The target is the UPF0738 protein BpOF4_01860.

Target sequence: MKKLNVLEITKNSEGYAAACEHTFTQDEIKGIKAGERMLVDSDGLALIYIIEDDEQFYYVSFGQNTWPMLDEAYKTETPLILEFDSNHTLELVQLHAELDFLLENIEGNSNYGEELETAVCEVFKKTV

Starting nanobody, numbered sequentially along the chain like the target: QVQLQESGGGLVQPGGSLRLSCAASGRTFGVRRGSWFRQAPGKEREFVAVANVISGSTFYADSVQGRFTVSRDDAKNTVYLQMNSLKPEDTAVYYCAIRIRLAPRTTELYWGQGTQVTVSA

Predicted starting complex, target first:
Amino acid sequence: MKKLNVLEITKNSEGYAAACEHTFTQDEIKGIKAGERMLVDSDGLALIYIIEDDEQFYYVSFGQNTWPMLDEAYKTETPLILEFDSNHTLELVQLHAELDFLLENIEGNSNYGEELETAVCEVFKKTV
Amino acid sequence: QVQLQESGGGLVQPGGSLRLSCAASGRTFGVRRGSWFRQAPGKEREFVAVANVISGSTFYADSVQGRFTVSRDDAKNTVYLQMNSLKPEDTAVYYCAIRIRLAPRTTELYWGQGTQVTVSA
């Protein structure tokens, strides 16, 4: 399973931009689309957004260091844009609805583990 | 199915106050957040304030922190924006937005038509 770590999220005029590590060629980037689904990585203490091409899914990983800015994009109803480089970006559509679902589902749910629940609630629960 | 009615805008002098109201009617079950945005001429719409319905917490844009207060009245299905210490830079059309959960993985953001706030220098 190929995972792309988000390094940082910054605010700009078009919304919030997520910079990620990746090894895609430019041809590969052209085939990537938003998967419109989020998951939890309990062991990694990360929130995952799915992107895909014709062959497979890829995990865009939002580690704890990115959660304050992710929460800001979420609570302000602002688009989150994945940046592969300065010329190639992808809007992470449905992120607000999927994140809303995950945050509600994590609260008080031992299936995700206490460490994840605690970490998520410390950052996100003020705005859900 | 959800209708938002904004009111309370108008002309005010710098340093003055206004209170905006956004009354929601129709399908009002499942409200997650009530928020305010604004759009000045020639600029993009920007976030102003949000109230979380479940927790009661609030969040504000830096430019209005300490001057504006968002609140809501559950009984009236109404979101308010109290605007104090108004500046000419606050001149804009103000929009109410309400996010409603329709299904476990589906929410929808509803917008009002806007109310003009003008702070004349």

All structures and changes in binding described here are computed predictions, not measurements.

The first variant, F59S in the nanobody's CDR2, was predicted to destabilize the complex severely. F59 had rested against the target's K75 and T76, and with serine no reliable binding pose emerged. A small hydroxyl side chain probably could not cover the surface that the ring had occupied.

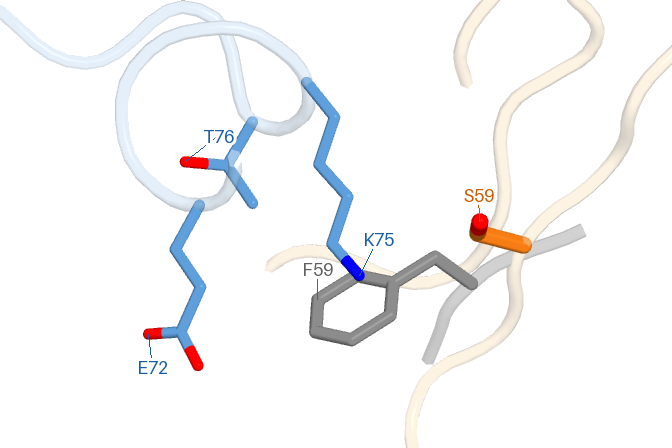
F59S near the target's E72, K75 and T76, with the old side chain in gray, the new one in orange and target residues in blue. Throughout, dashed lines are the polar contacts of just the one model drawn; the text follows the consensus of the predictions, so the two can differ.

Combining R33Q in CDR1 with P104I in CDR3 greatly reduced predicted binding. R33 had formed salt bridges with the target's E77 and D100, and both lay against and hydrogen-bonded to its Y74, while P104 only grazed the target's F101. The variant had no dependable pose. Losing the charge is a plausible cause, but removing a proline can also loosen a loop, and the two effects could not be separated.

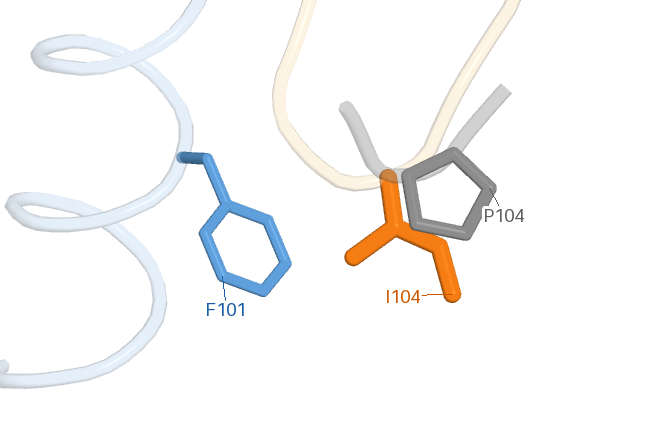
P104I near the target's F101, with the variant laid onto the earlier design's pose.

R105I, in CDR3, was computed to be highly unfavorable. The arginine had sat close to the target's R37, a like charge, but it also leaned on that residue and F101 and made a salt bridge with E98. With isoleucine, the complex could not be modelled confidently, suggesting that these contacts outweighed any repulsion.

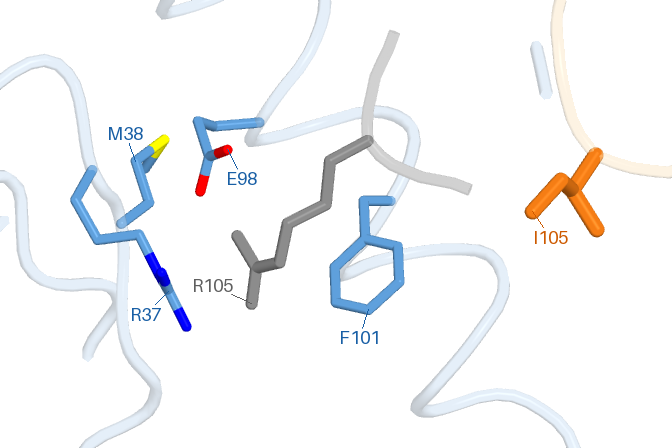
R105I among the target's R37, M38, E98 and F101, with the variant laid onto the earlier design's pose.

Also in CDR3, T107S outperformed the starting nanobody in silico by a wide margin. Threonine had only brushed the target's A97 and D100, whereas the serine's backbone hydrogen-bonded to Q94. Shedding a methyl group may have let the loop settle differently. Other contacts shifted too: the nanobody's R32, R33 and E44 gained packing against the target's D100, E77 and S13, respectively, while R33 lost its hydrogen bond to the target's Y74 and N52 lost its hold on the target's V128. This variant became the working design.

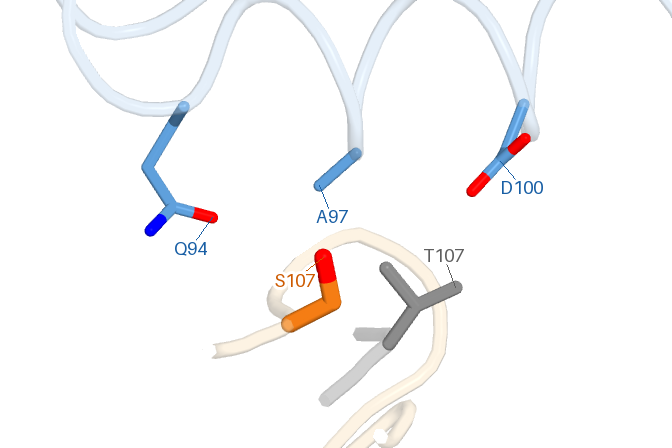
T107S beside the target's Q94, A97 and D100.

The replacement R33F was predicted to be very damaging, and was not kept. Phenylalanine offers a broad surface but no charge to pair with the target's E77 and D100, and no convincing pose was found. This single replacement pointed more directly to a need for the arginine's salt bridges.

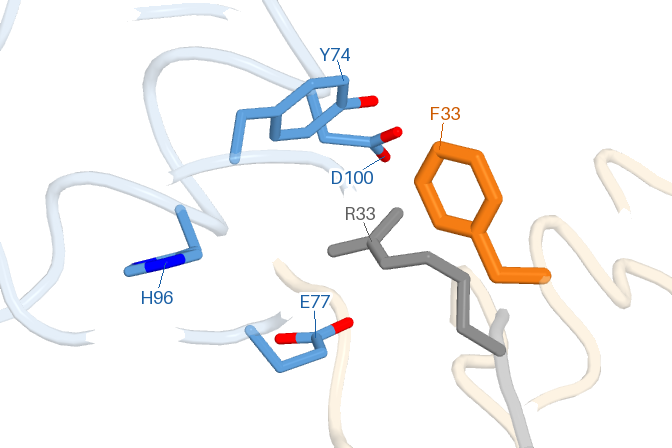
R33F with the target's Y74, E77, H96 and D100.

With R105P, predicted binding was sharply reduced. In the working design, R105 lay against the target's R37, E98 and F101, formed a salt bridge with E98 and hydrogen-bonded to the backbone of M38. Proline kept only the packing on E98 and F101. Amid other shifts, the nanobody's R101 picked up contacts with the target's D100 and F101, but these apparently did not make up for the missing polar interactions.

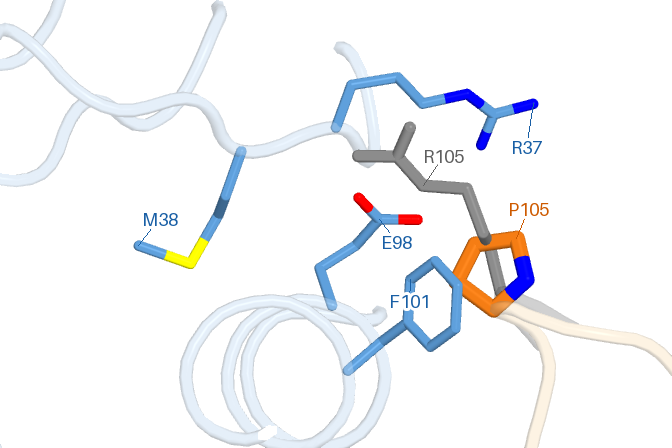
R105P with the target's R37, M38, E98 and F101.

R105L underperformed the working design badly in silico. Leucine is more flexible than proline, yet it can supply neither the salt bridge to the target's E98 nor the hydrogen bond to M38, and its pose was uncertain. The three nonpolar replacements together suggested that this site needs arginine's reach and charged tip.

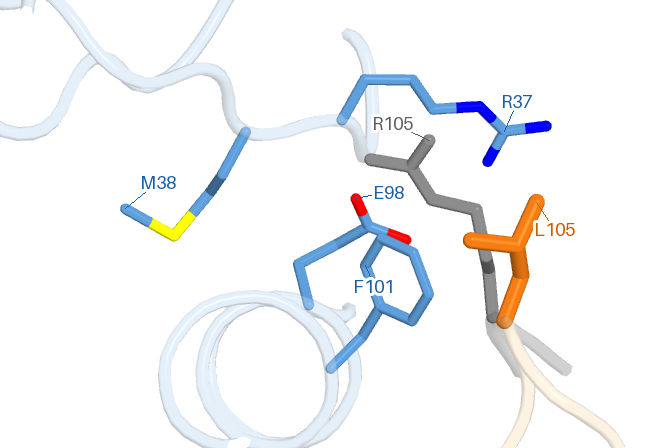
R105L and the target's R37, M38, E98 and F101.

The CDR2 pair N52F and S57Y was predicted to stabilize the complex. Neither original residue had a persistent target contact in the working design. F52 now packed against the target's Y74 and K75, and Y57 both lay along K75 and hydrogen-bonded to it, although the nanobody's R32 lost its packing on the target's D100. Aromatic rings suit the long hydrocarbon stem of a lysine, which may explain the gain. Neither replacement could be credited alone, and both entered the working design.

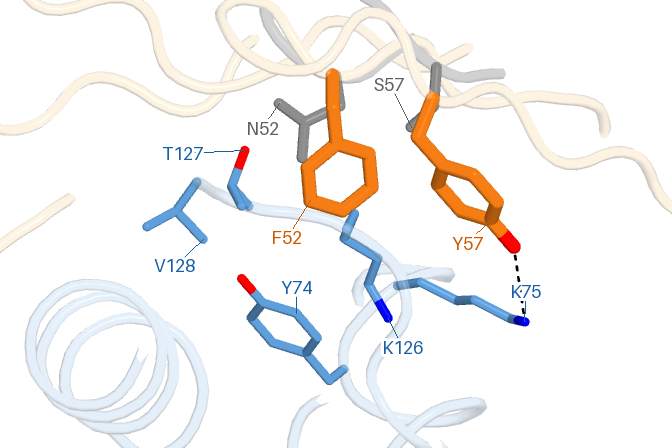
N52F and S57Y near the target's Y74, K75, K126, T127 and V128.

T106N, in CDR3, left predicted binding essentially unchanged. Like the threonine, asparagine only skimmed the target's Q94 and A97, so one small polar residue seemed as good as the other. The working design kept T106.

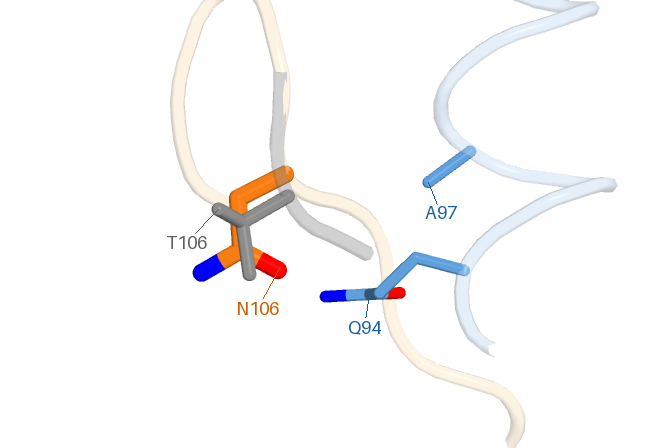
T106N beside the target's Q94 and A97.

Making F52S and S55I together in CDR2 was computed to be unfavorable. Serine gave up the ring's contacts with the target's Y74 and K75, and the nanobody's Y57 lost its hydrogen bond to K75. S55 had been in slight contact with the target's K126 and T127, while isoleucine found no lasting partner. The missing ring is the likelier cause, though this variant did not isolate it, and both replacements were dropped.

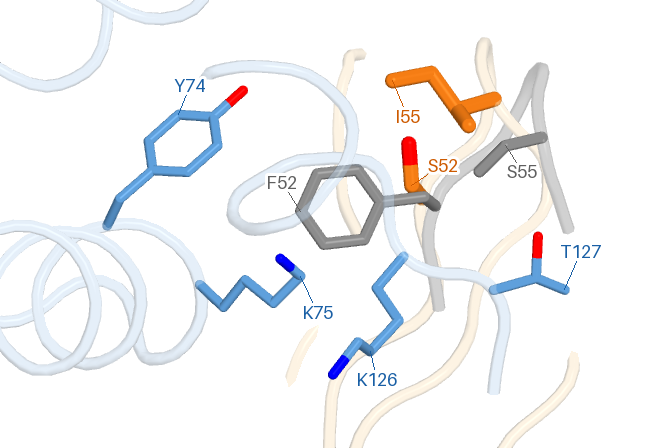
F52S and S55I with the target's Y74, K75, K126 and T127.

F59M was predicted to be tolerated, with no clear gain or loss. Methionine still packed against the target's K75, though the contact with T76 disappeared, as did the hydrogen bond from the nanobody's Y57. Set beside the serine variant, this suggested that nonpolar bulk matters more at position 59 than aromaticity. F59 stayed in the working design.

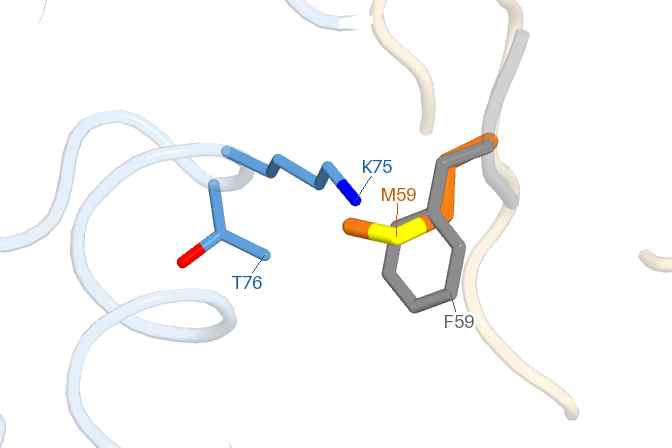
F59M next to the target's K75 and T76.

For R33Y, the computed effect was strongly unfavorable. The arginine had been nestled against the target's Y74 and E77, with salt bridges to E77 and D100, and the tyrosine variant yielded no trustworthy pose. A hydroxyl can donate a hydrogen bond, but it was apparently no substitute for a positive charge between two acids.

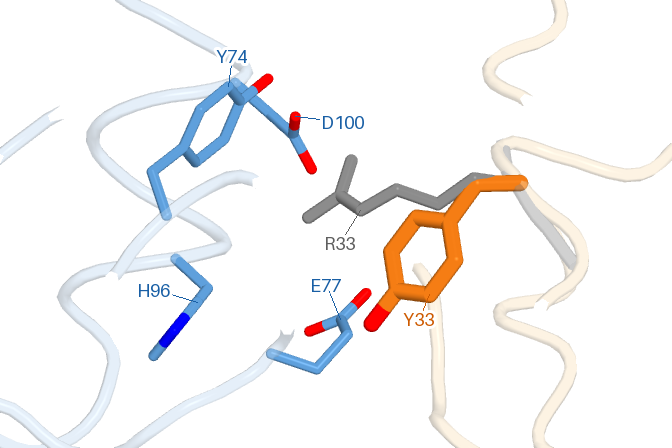
R33Y among the target's Y74, E77, H96 and D100, with the variant laid onto the earlier design's pose.

A variant carrying R32M in CDR1 and S55L in CDR2 underperformed in silico. At position 32, a salt bridge with the target's E104 gave way to packing on D100, and position 55 traded glancing contacts with the target's K126 and T127 for one with K125. The nanobody's R33 and F59 also lost packing on the target's Y74 and T76, respectively. Removing a charge facing an acidic patch probably hurt, but the leucine may have contributed, and neither was retained.

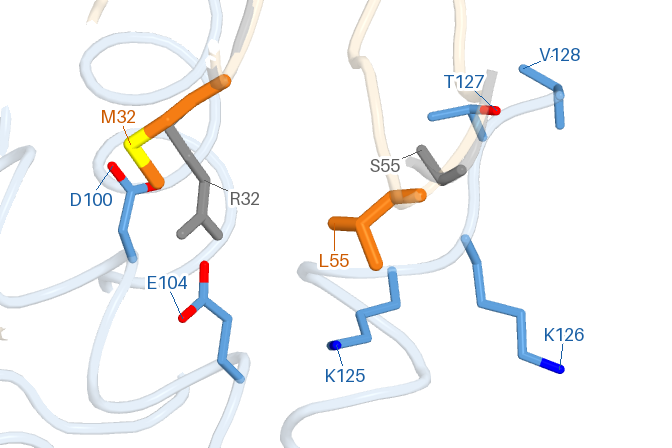
R32M and S55L with the target's D100, E104, K125, K126, T127 and V128.

On its own, F52L was predicted to destabilize the complex markedly. Leucine packed against the target's T127 and V128 instead of Y74 and K75. The nanobody's Y57 again lost its hydrogen bond to K75, and R33 its packing on the target's E77. Hydrophobicity alone therefore seemed insufficient, and the flat ring may be what fits against Y74 and K75. The contacts did not explain why this variant fared worse than the one containing F52S.

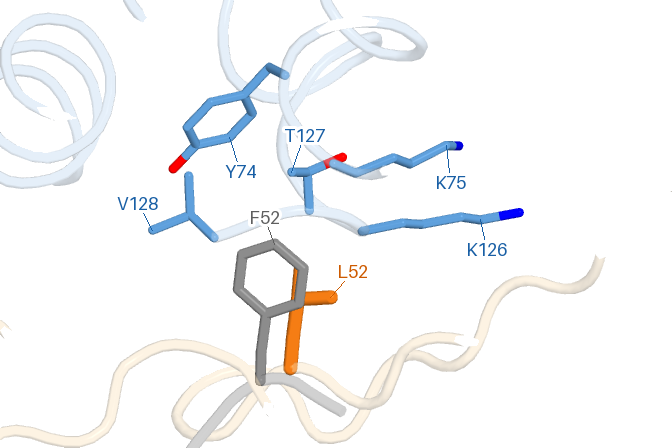
F52L near the target's Y74, K75, K126, T127 and V128.

T106R was predicted to be advantageous. Where threonine had made only marginal contact with the target's Q94 and A97, arginine packed against Q94 and formed a salt bridge with E36. Its length and charge probably gave access to a partner that threonine and asparagine could not reach. R106 joined the working design.

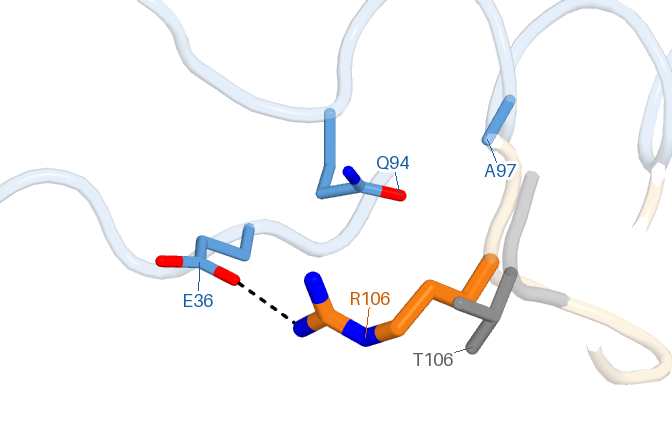
T106R with the target's E36, Q94 and A97.

Pairing S35G in CDR1 with L109Q in CDR3 reduced predicted binding drastically. Both original residues had faced the target's E77, S35 touching it lightly and L109 packing against it, and the variant could not be placed with confidence. Glycine may have made the backbone too flexible, or glutamine may have spoiled the nonpolar contact. The two could not be told apart, and neither was kept.

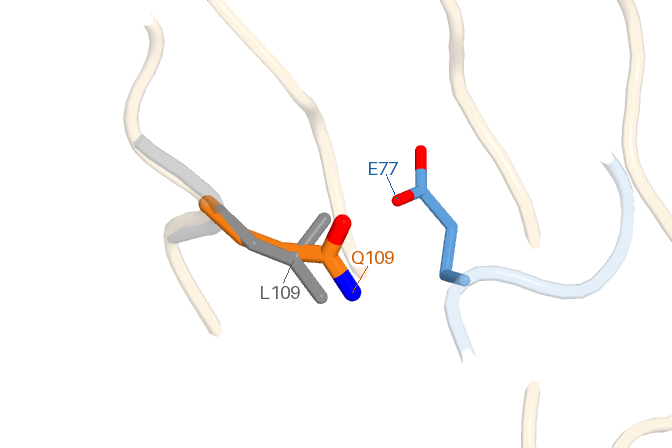
L109Q beside the target's E77, with the variant laid onto the earlier design's pose.

The best design overall carried N52F, S57Y, T106R and T107S. It was predicted to bind far better than the starting nanobody, and its interface was modelled with confidence.

Final sequence: QVQLQESGGGLVQPGGSLRLSCAASGRTFGVRRGSWFRQAPGKEREFVAVAFVISGYTFYADSVQGRFTVSRDDAKNTVYLQMNSLKPEDTAVYYCAIRIRLAPRRSELYWGQGTQVTVSA

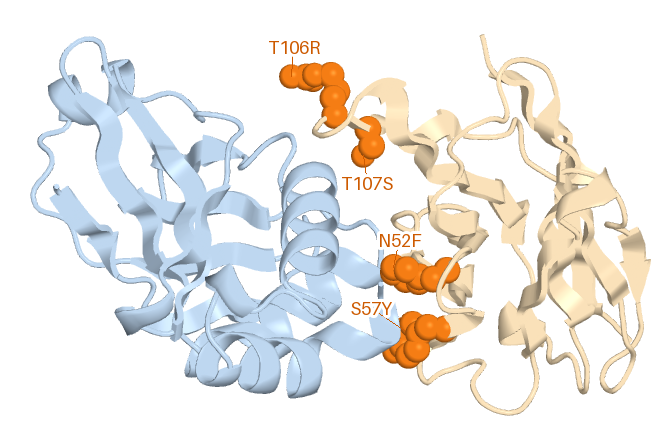
The whole final complex, with the target in pale blue, the nanobody in pale orange and the side chains that differ from the start as orange spheres.

Against this target, the predictions favor arginines facing the acidic residues. The best supported are the nanobody's R33, which bridges the target's E77 and D100, and R105, which pairs with the target's E98 and hydrogen-bonds to the backbone of M38. Every variant with an uncharged residue at either position fared far worse in silico. An arginine at 106 adds a salt bridge to the target's E36. The nanobody's R32, R99 and R101 also meet target acids (D100 and E104, E77, and E104, respectively), although none was tested alone.

Around the target's Y74, K75 and T76, the predictions favor large, mostly aromatic nanobody side chains: phenylalanine at 52, accompanied by tyrosine at 57, and phenylalanine or methionine at 59. At 107 they prefer serine to threonine, with its backbone bonded to the target's Q94. They argue against leucine at 52, serine at 59 and removing R105 merely because a like charge is nearby. On weaker evidence from paired replacements, they also favor keeping S35, S55, P104 and L109.